# Substitutions in an antibody Fv against a PH domain-containing protein

The target is a PH domain-containing protein from Neognathae.

Target sequence: MEKKTILEELLLKKSQQKKKISPINYKKRLFVLTKANLSYYEYDKGKKGSKRGSIEIEKIRCVETVNLEESTPPARQYPFQIVYKGGLLYVYATSEESRERWLAALHKGNTIPLCTKIFK

Starting Fv, with its heavy (H:) and light (L:) chains each numbered sequentially: VH: QITLKESGPTLVKPTQTLTLTCTFSGFSLSKYNDHISWIRQPPGKALEWLASINNKGRTSNNPSLKSRLTVTKDTSKNQVVLTMTNMDPVDTATYYCARLGPRELFTYGLDVWGQGTLVTVSS VL: DIQMTQSPSSLSTSVGDRVTITCRASQGIIDFLAWYQQKPGKAPKLLIYAADSLESGVASRFSGSGSGTDFTFTISSLQPEDVATYFCQQSFSYPLTFGQGTKLEIK

All structures and binding outcomes described here come from computation, and none has been measured.

## Round 1: leucine in place of L:Phe92

Leucine in place of L:Phe92, in CDR-L3, is predicted to be roughly neutral for binding. Both residues rest against target Tyr26 and hydrogen-bond through their backbone to target Arg76. Elsewhere, H:Leu100 gains contact with target Pro74, and L:Phe32 with target Leu12. An aromatic ring appears dispensable here, but with no clear gain, the starting Fv remains the working design.

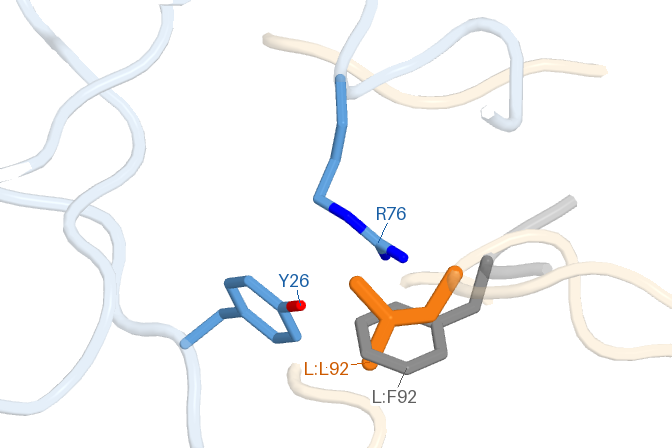
Leucine (orange) in place of L:Phe92 (gray), with target Tyr26 and Arg76 (blue). The close-ups each come from a single predicted structure, whose polar contacts are dashed; a bond that most other predictions lack is treated as absent in the text.

## Round 2: arginine in place of H:Tyr108

With arginine in place of H:Tyr108, in CDR-H3, predicted binding deteriorates. The tyrosine lies against target Pro74, a common pairing of an aromatic face with a proline ring. Losing it may be the cost, but the variant cannot be placed reliably on the target, so its contacts are unknown. Tyrosine stays.

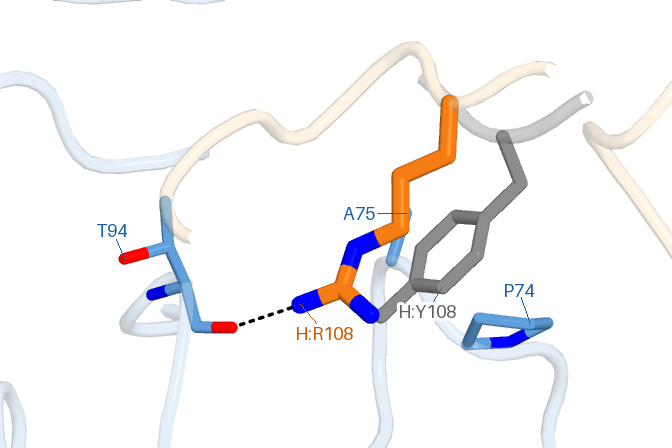
Arginine in place of H:Tyr108, with target Pro74, Ala75 and Thr94.

## Round 3: aspartate in place of L:Ser93

Relative to the working design, aspartate in place of L:Ser93 is predicted to favor complex formation. This CDR-L3 serine hydrogen-bonds to Arg76, in a target loop, whereas aspartate forms a salt bridge with it. The added charge attraction plausibly explains the gain, though H:Leu105 also picks up contact with target Tyr43. The working design takes on L:Asp93.

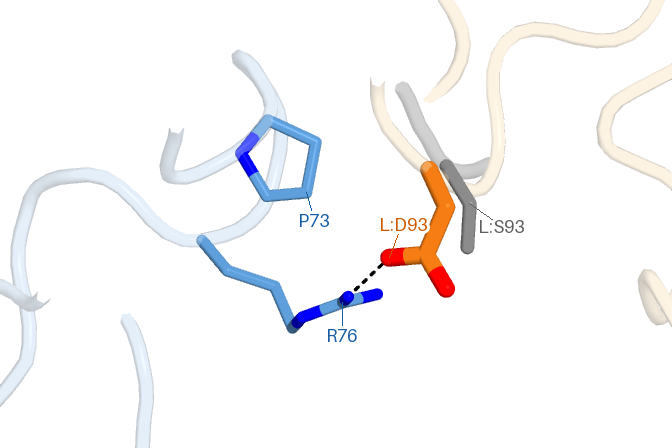
Aspartate in place of L:Ser93, with target Pro73 and Arg76.

## Round 4: glutamine in place of L:Phe92

Glutamine in place of L:Phe92 is computed to be detrimental to binding. The backbone hydrogen bond to target Arg76 survives, but packing against target Tyr26 disappears, as does the bond from H:Arg58 to the backbone of target Glu69. Since leucine keeps that packing and is tolerated, the position seems to need a hydrophobic side chain. Phenylalanine stays.

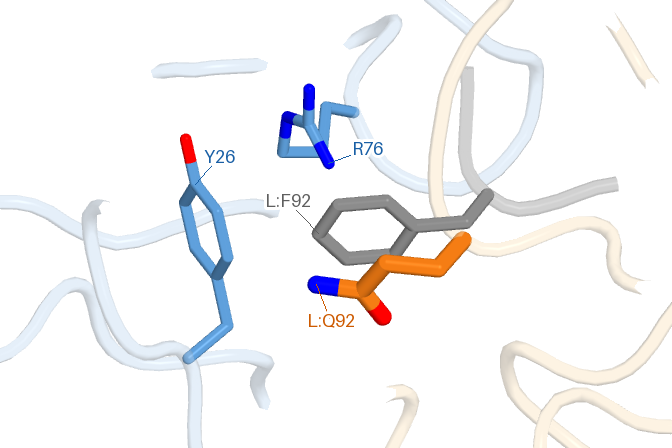
Glutamine in place of L:Phe92, with target Tyr26 and Arg76.

## Round 5: glutamine in place of H:Arg58

With glutamine in place of H:Arg58, in CDR-H2, modelled binding is essentially unchanged. Arginine leans on target Leu68 and hydrogen-bonds to the Glu69 backbone, while glutamine only grazes Leu68. H:Lys56 also ends up near the like-charged target Arg99. The arginine's contacts apparently contribute little, and the working design is left as it is.

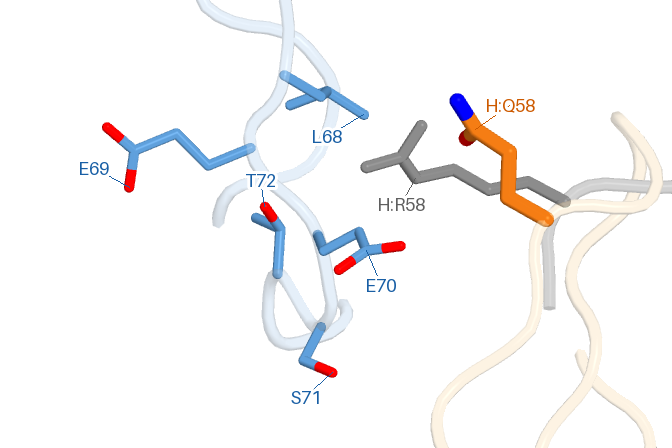
Glutamine in place of H:Arg58, with target Leu68 through Thr72.

## Round 6: arginine in place of H:Phe106

Arginine in place of H:Phe106 is expected to disfavor complex formation. This CDR-H3 ring nestles against the target's strand residues Leu10, Leu11, Leu12 and Tyr92, along with Ala93 and Thr94. Arginine keeps the packing against Leu10 and Thr94 and hydrogen-bonds to the target backbone at Ala75, Tyr92 and Ala93. Those bonds probably cannot repay the lost hydrophobic contact and the cost of taking a charge out of water. Phenylalanine is retained.

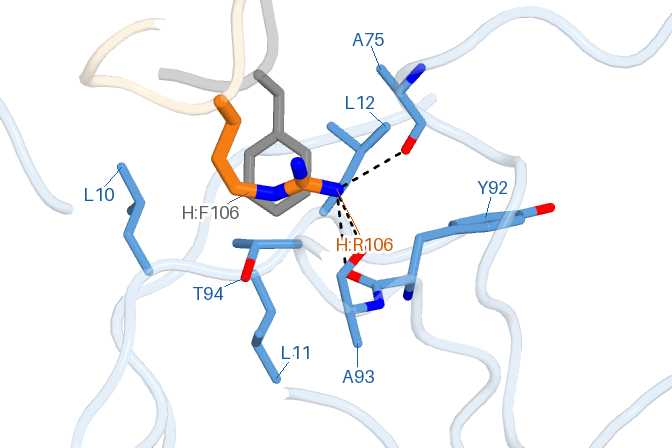
Arginine in place of H:Phe106, with target Leu10 through Leu12, Ala75 and Tyr92 through Thr94.

## Round 7: tyrosine in place of L:Phe32

Tyrosine in place of L:Phe32, in CDR-L1, is predicted to be severely detrimental to binding. Phenylalanine sits against target Lys28 and Ala75. Tyrosine adds only a hydroxyl, which might lack room or a polar partner, but the variant yields no trustworthy complex in which to check this. The substitution is dropped.

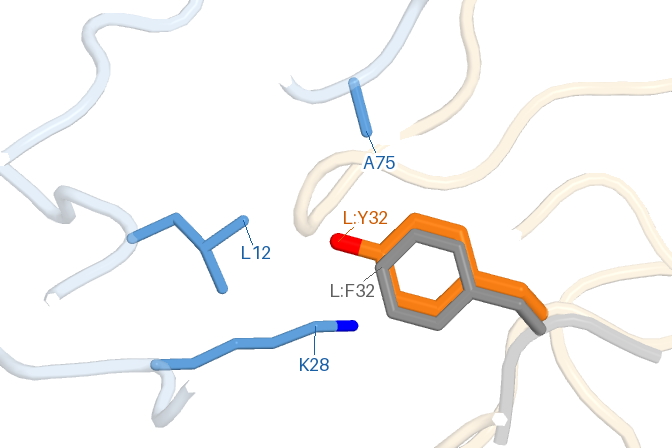
Tyrosine in place of L:Phe32, with target Leu12, Lys28 and Ala75.

## Round 8: serine in place of H:Tyr32

With serine in place of H:Tyr32, predicted binding improves. Neither residue holds a consistent contact with the target, so direct contacts do not explain the result. One possibility is that a smaller side chain lets its loop, CDR-H1, settle differently. H:Ser32 joins the working design.

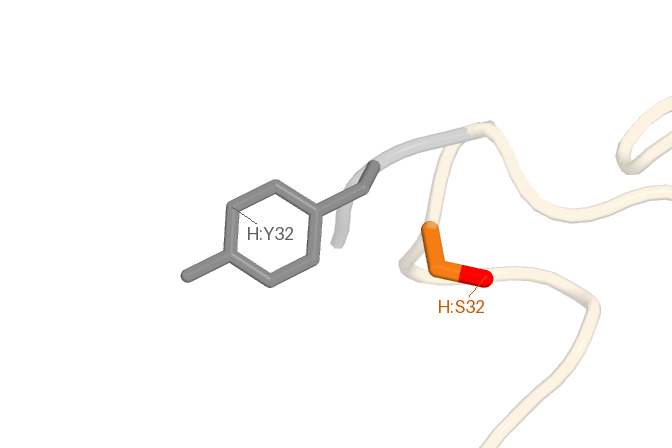
Serine in place of H:Tyr32, with the old binder overlaid on the new pose and no target residue near enough to draw.

## Round 9: glutamate in place of H:Ser60

Compared with the working design, glutamate in place of H:Ser60 is computed to disfavor complex formation. This CDR-H2 serine only brushes target Ser71 and Thr72. Glutamate packs against Ser71 and hydrogen-bonds to it and to the Thr72 backbone. Meanwhile, H:Arg58 gains a bond to the backbone of target Glu70, and H:Leu105 loses target Tyr43. The added contacts may be outweighed by placing an acid beside a target loop that carries Glu69 and Glu70. Serine stays.

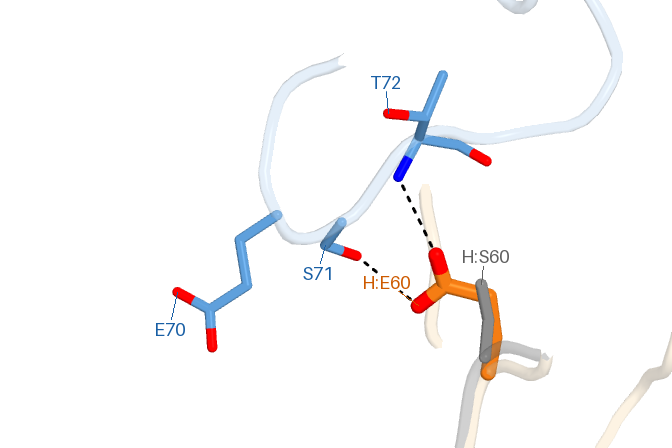
Glutamate in place of H:Ser60, with target Glu70, Ser71 and Thr72.

## Round 10: serine in place of L:Tyr94

Serine in place of L:Tyr94, in CDR-L3, is detrimental to modelled binding. Tyrosine lies along target Thr72, Pro73 and Pro74, while serine reaches only Ser71, touching it and hydrogen-bonding to its backbone. Elsewhere, the H:Asn61 backbone bonds to target Ser71, H:Leu100 meets target Pro74, and H:Arg58 loses its bond to target Glu69. The prolines seem better served by a broad ring, and tyrosine is kept.

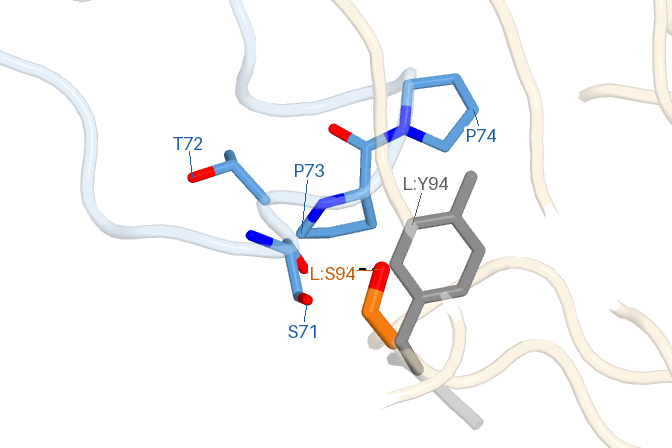
Serine in place of L:Tyr94, with target Ser71 through Pro74.

## Round 11: isoleucine in place of H:Tyr108

With isoleucine in place of H:Tyr108, binding is expected to deteriorate. Isoleucine keeps the contact with target Pro74 and adds Ala75. Around it, H:Ser32 gains target Tyr78 and Glu96, H:Leu100 replaces H:His35 against target Pro74, and H:Leu105 loses its packing against target Lys28. These mixed changes offer no clear cause, but together with the arginine result they suggest a preference for a flat aromatic ring. Tyrosine again stays.

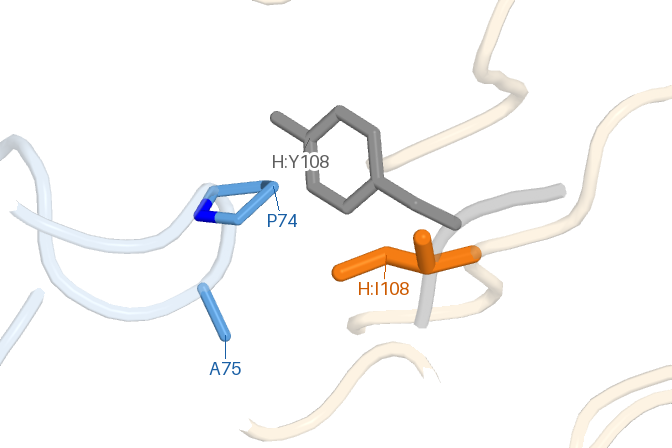
Isoleucine in place of H:Tyr108, with target Pro74 and Ala75.

## Round 12: phenylalanine in place of L:Asp93

Phenylalanine in place of L:Asp93 is predicted to disfavor complex formation. The salt bridge to target Arg76 gives way to a ring that merely skims Pro73 and Arg76. L:Phe92 gains packing against Arg76, but H:Arg58 loses its bond to target Glu69, and H:Leu105 its packing against target Lys28. Bulk seems a poor replacement for charge here, so aspartate remains.

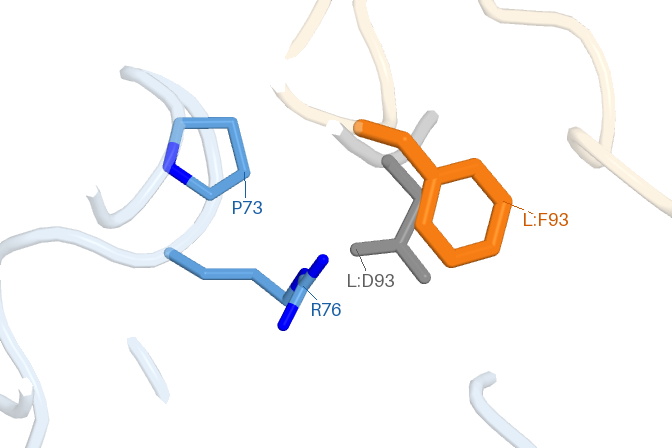
Phenylalanine in place of L:Asp93, with target Pro73 and Arg76.

## Round 13: proline in place of L:Asp93

Proline in place of L:Asp93 is computed to be highly detrimental to binding. Proline cannot form the salt bridge to target Arg76, and its constrained backbone may also distort CDR-L3. That could explain why it fares so badly, although no dependable structure of the complex emerges. Aspartate is kept.

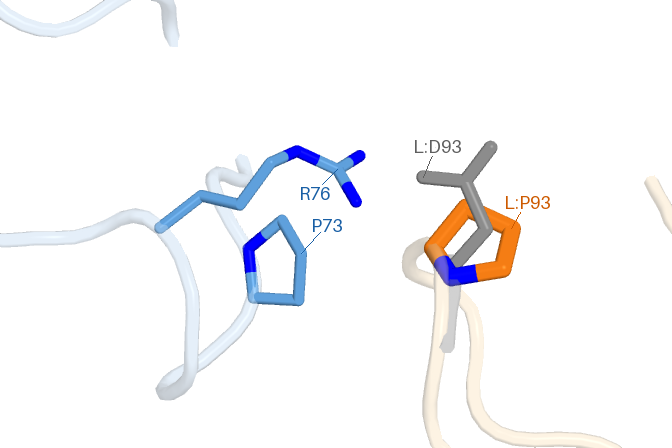
Proline in place of L:Asp93, with target Pro73 and Arg76.

## Round 14: aspartate in place of H:Leu105

With aspartate in place of H:Leu105, in CDR-H3, modelled binding improves. Like leucine, aspartate rests against target Leu10 and Lys28 and hydrogen-bonds through its backbone to Lys28, but it gives up Tyr43. Target Lys45 gains a salt bridge with L:Asp31 and a hydrogen bond with the L:Ala50 backbone. An acid may suit this lysine-bearing surface even without forming a salt bridge itself. H:Asp105 is carried forward.

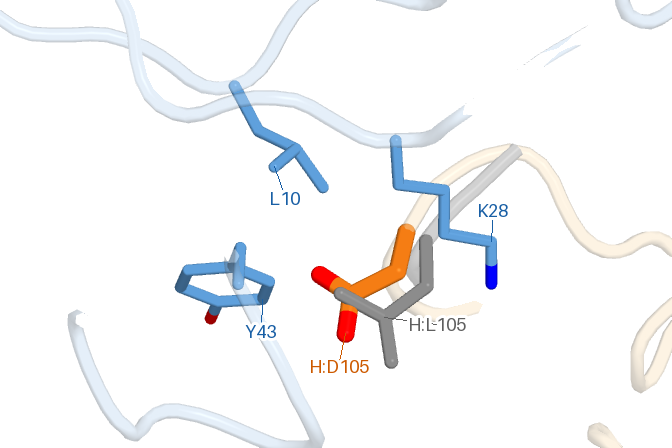
Aspartate in place of H:Leu105, with target Leu10, Lys28 and Tyr43.

## Round 15: glycine in place of H:Asn33

Glycine in place of H:Asn33, in CDR-H1, is predicted to leave complex formation largely unaffected. Asparagine hydrogen-bonds to the backbone of target Thr94 and touches Ser95, whereas glycine makes no lasting contact. L:Tyr94 also loses its contact with target Ser71. These interactions appear expendable, but with no clear gain, asparagine stays.

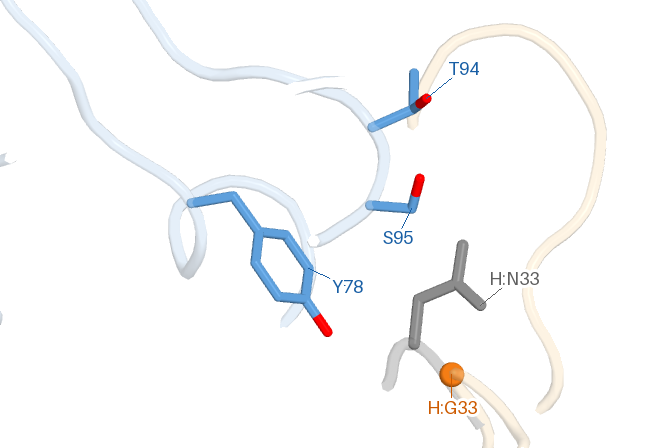
Glycine in place of H:Asn33, with target Tyr78, Thr94 and Ser95.

## The final design

The best design combines aspartate in place of L:Ser93, serine in place of H:Tyr32 and aspartate in place of H:Leu105. It is predicted to bind far better than the starting Fv.

Final sequence: VH: QITLKESGPTLVKPTQTLTLTCTFSGFSLSKSNDHISWIRQPPGKALEWLASINNKGRTSNNPSLKSRLTVTKDTSKNQVVLTMTNMDPVDTATYYCARLGPREDFTYGLDVWGQGTLVTVSS VL: DIQMTQSPSSLSTSVGDRVTITCRASQGIIDFLAWYQQKPGKAPKLLIYAADSLESGVASRFSGSGSGTDFTFTISSLQPEDVATYFCQQSFDYPLTFGQGTKLEIK

Its interface is modelled with confidence. H:Ser32 now lies against target Tyr78 and bonds to it through its own backbone, and also hydrogen-bonds to target Glu97 and the Glu96 backbone. These contacts are not steady when serine first enters, so they may not account for that gain.

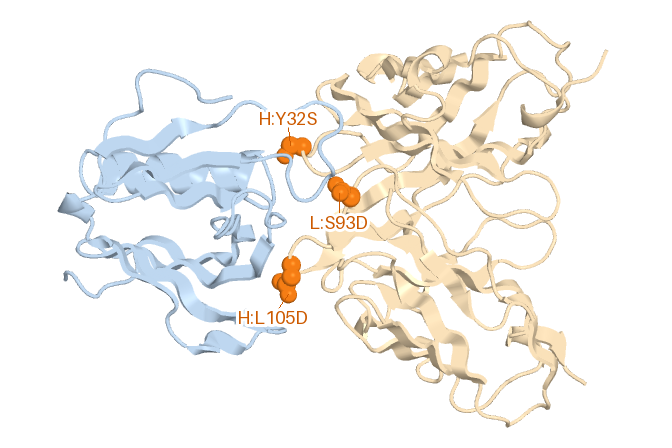
The final complex, with the target pale blue, the binder pale orange and the substituted side chains as orange spheres.

## What this target wants from a binder

The predictions favor an interface built on hydrophobic packing: H:Phe106 against target Leu10 through Leu12 and Tyr92, H:Tyr108 and L:Tyr94 along the target's Pro73–Pro74 loop, and L:Phe32 against target Lys28 and Ala75. At L:92, either phenylalanine or leucine serves to cover target Tyr26.

They also favor acids near the target's basic residues, with L:Asp93 at Arg76 and H:Asp105 near Lys28. L:Asp31 and L:Asp52 form salt bridges to target lysines, though neither is tested. Serine is preferred to tyrosine at H:32, while H:Arg58 and H:Asn33 tolerate the replacements tried.

The predictions argue against arginine at H:106 or H:108, isoleucine at H:108, glutamine at L:92, serine at L:94, phenylalanine at L:93 and glutamate at H:60, and most strongly against tyrosine at L:32 and proline at L:93. On this surface, extra hydrogen bonds alone do not ensure better predicted binding.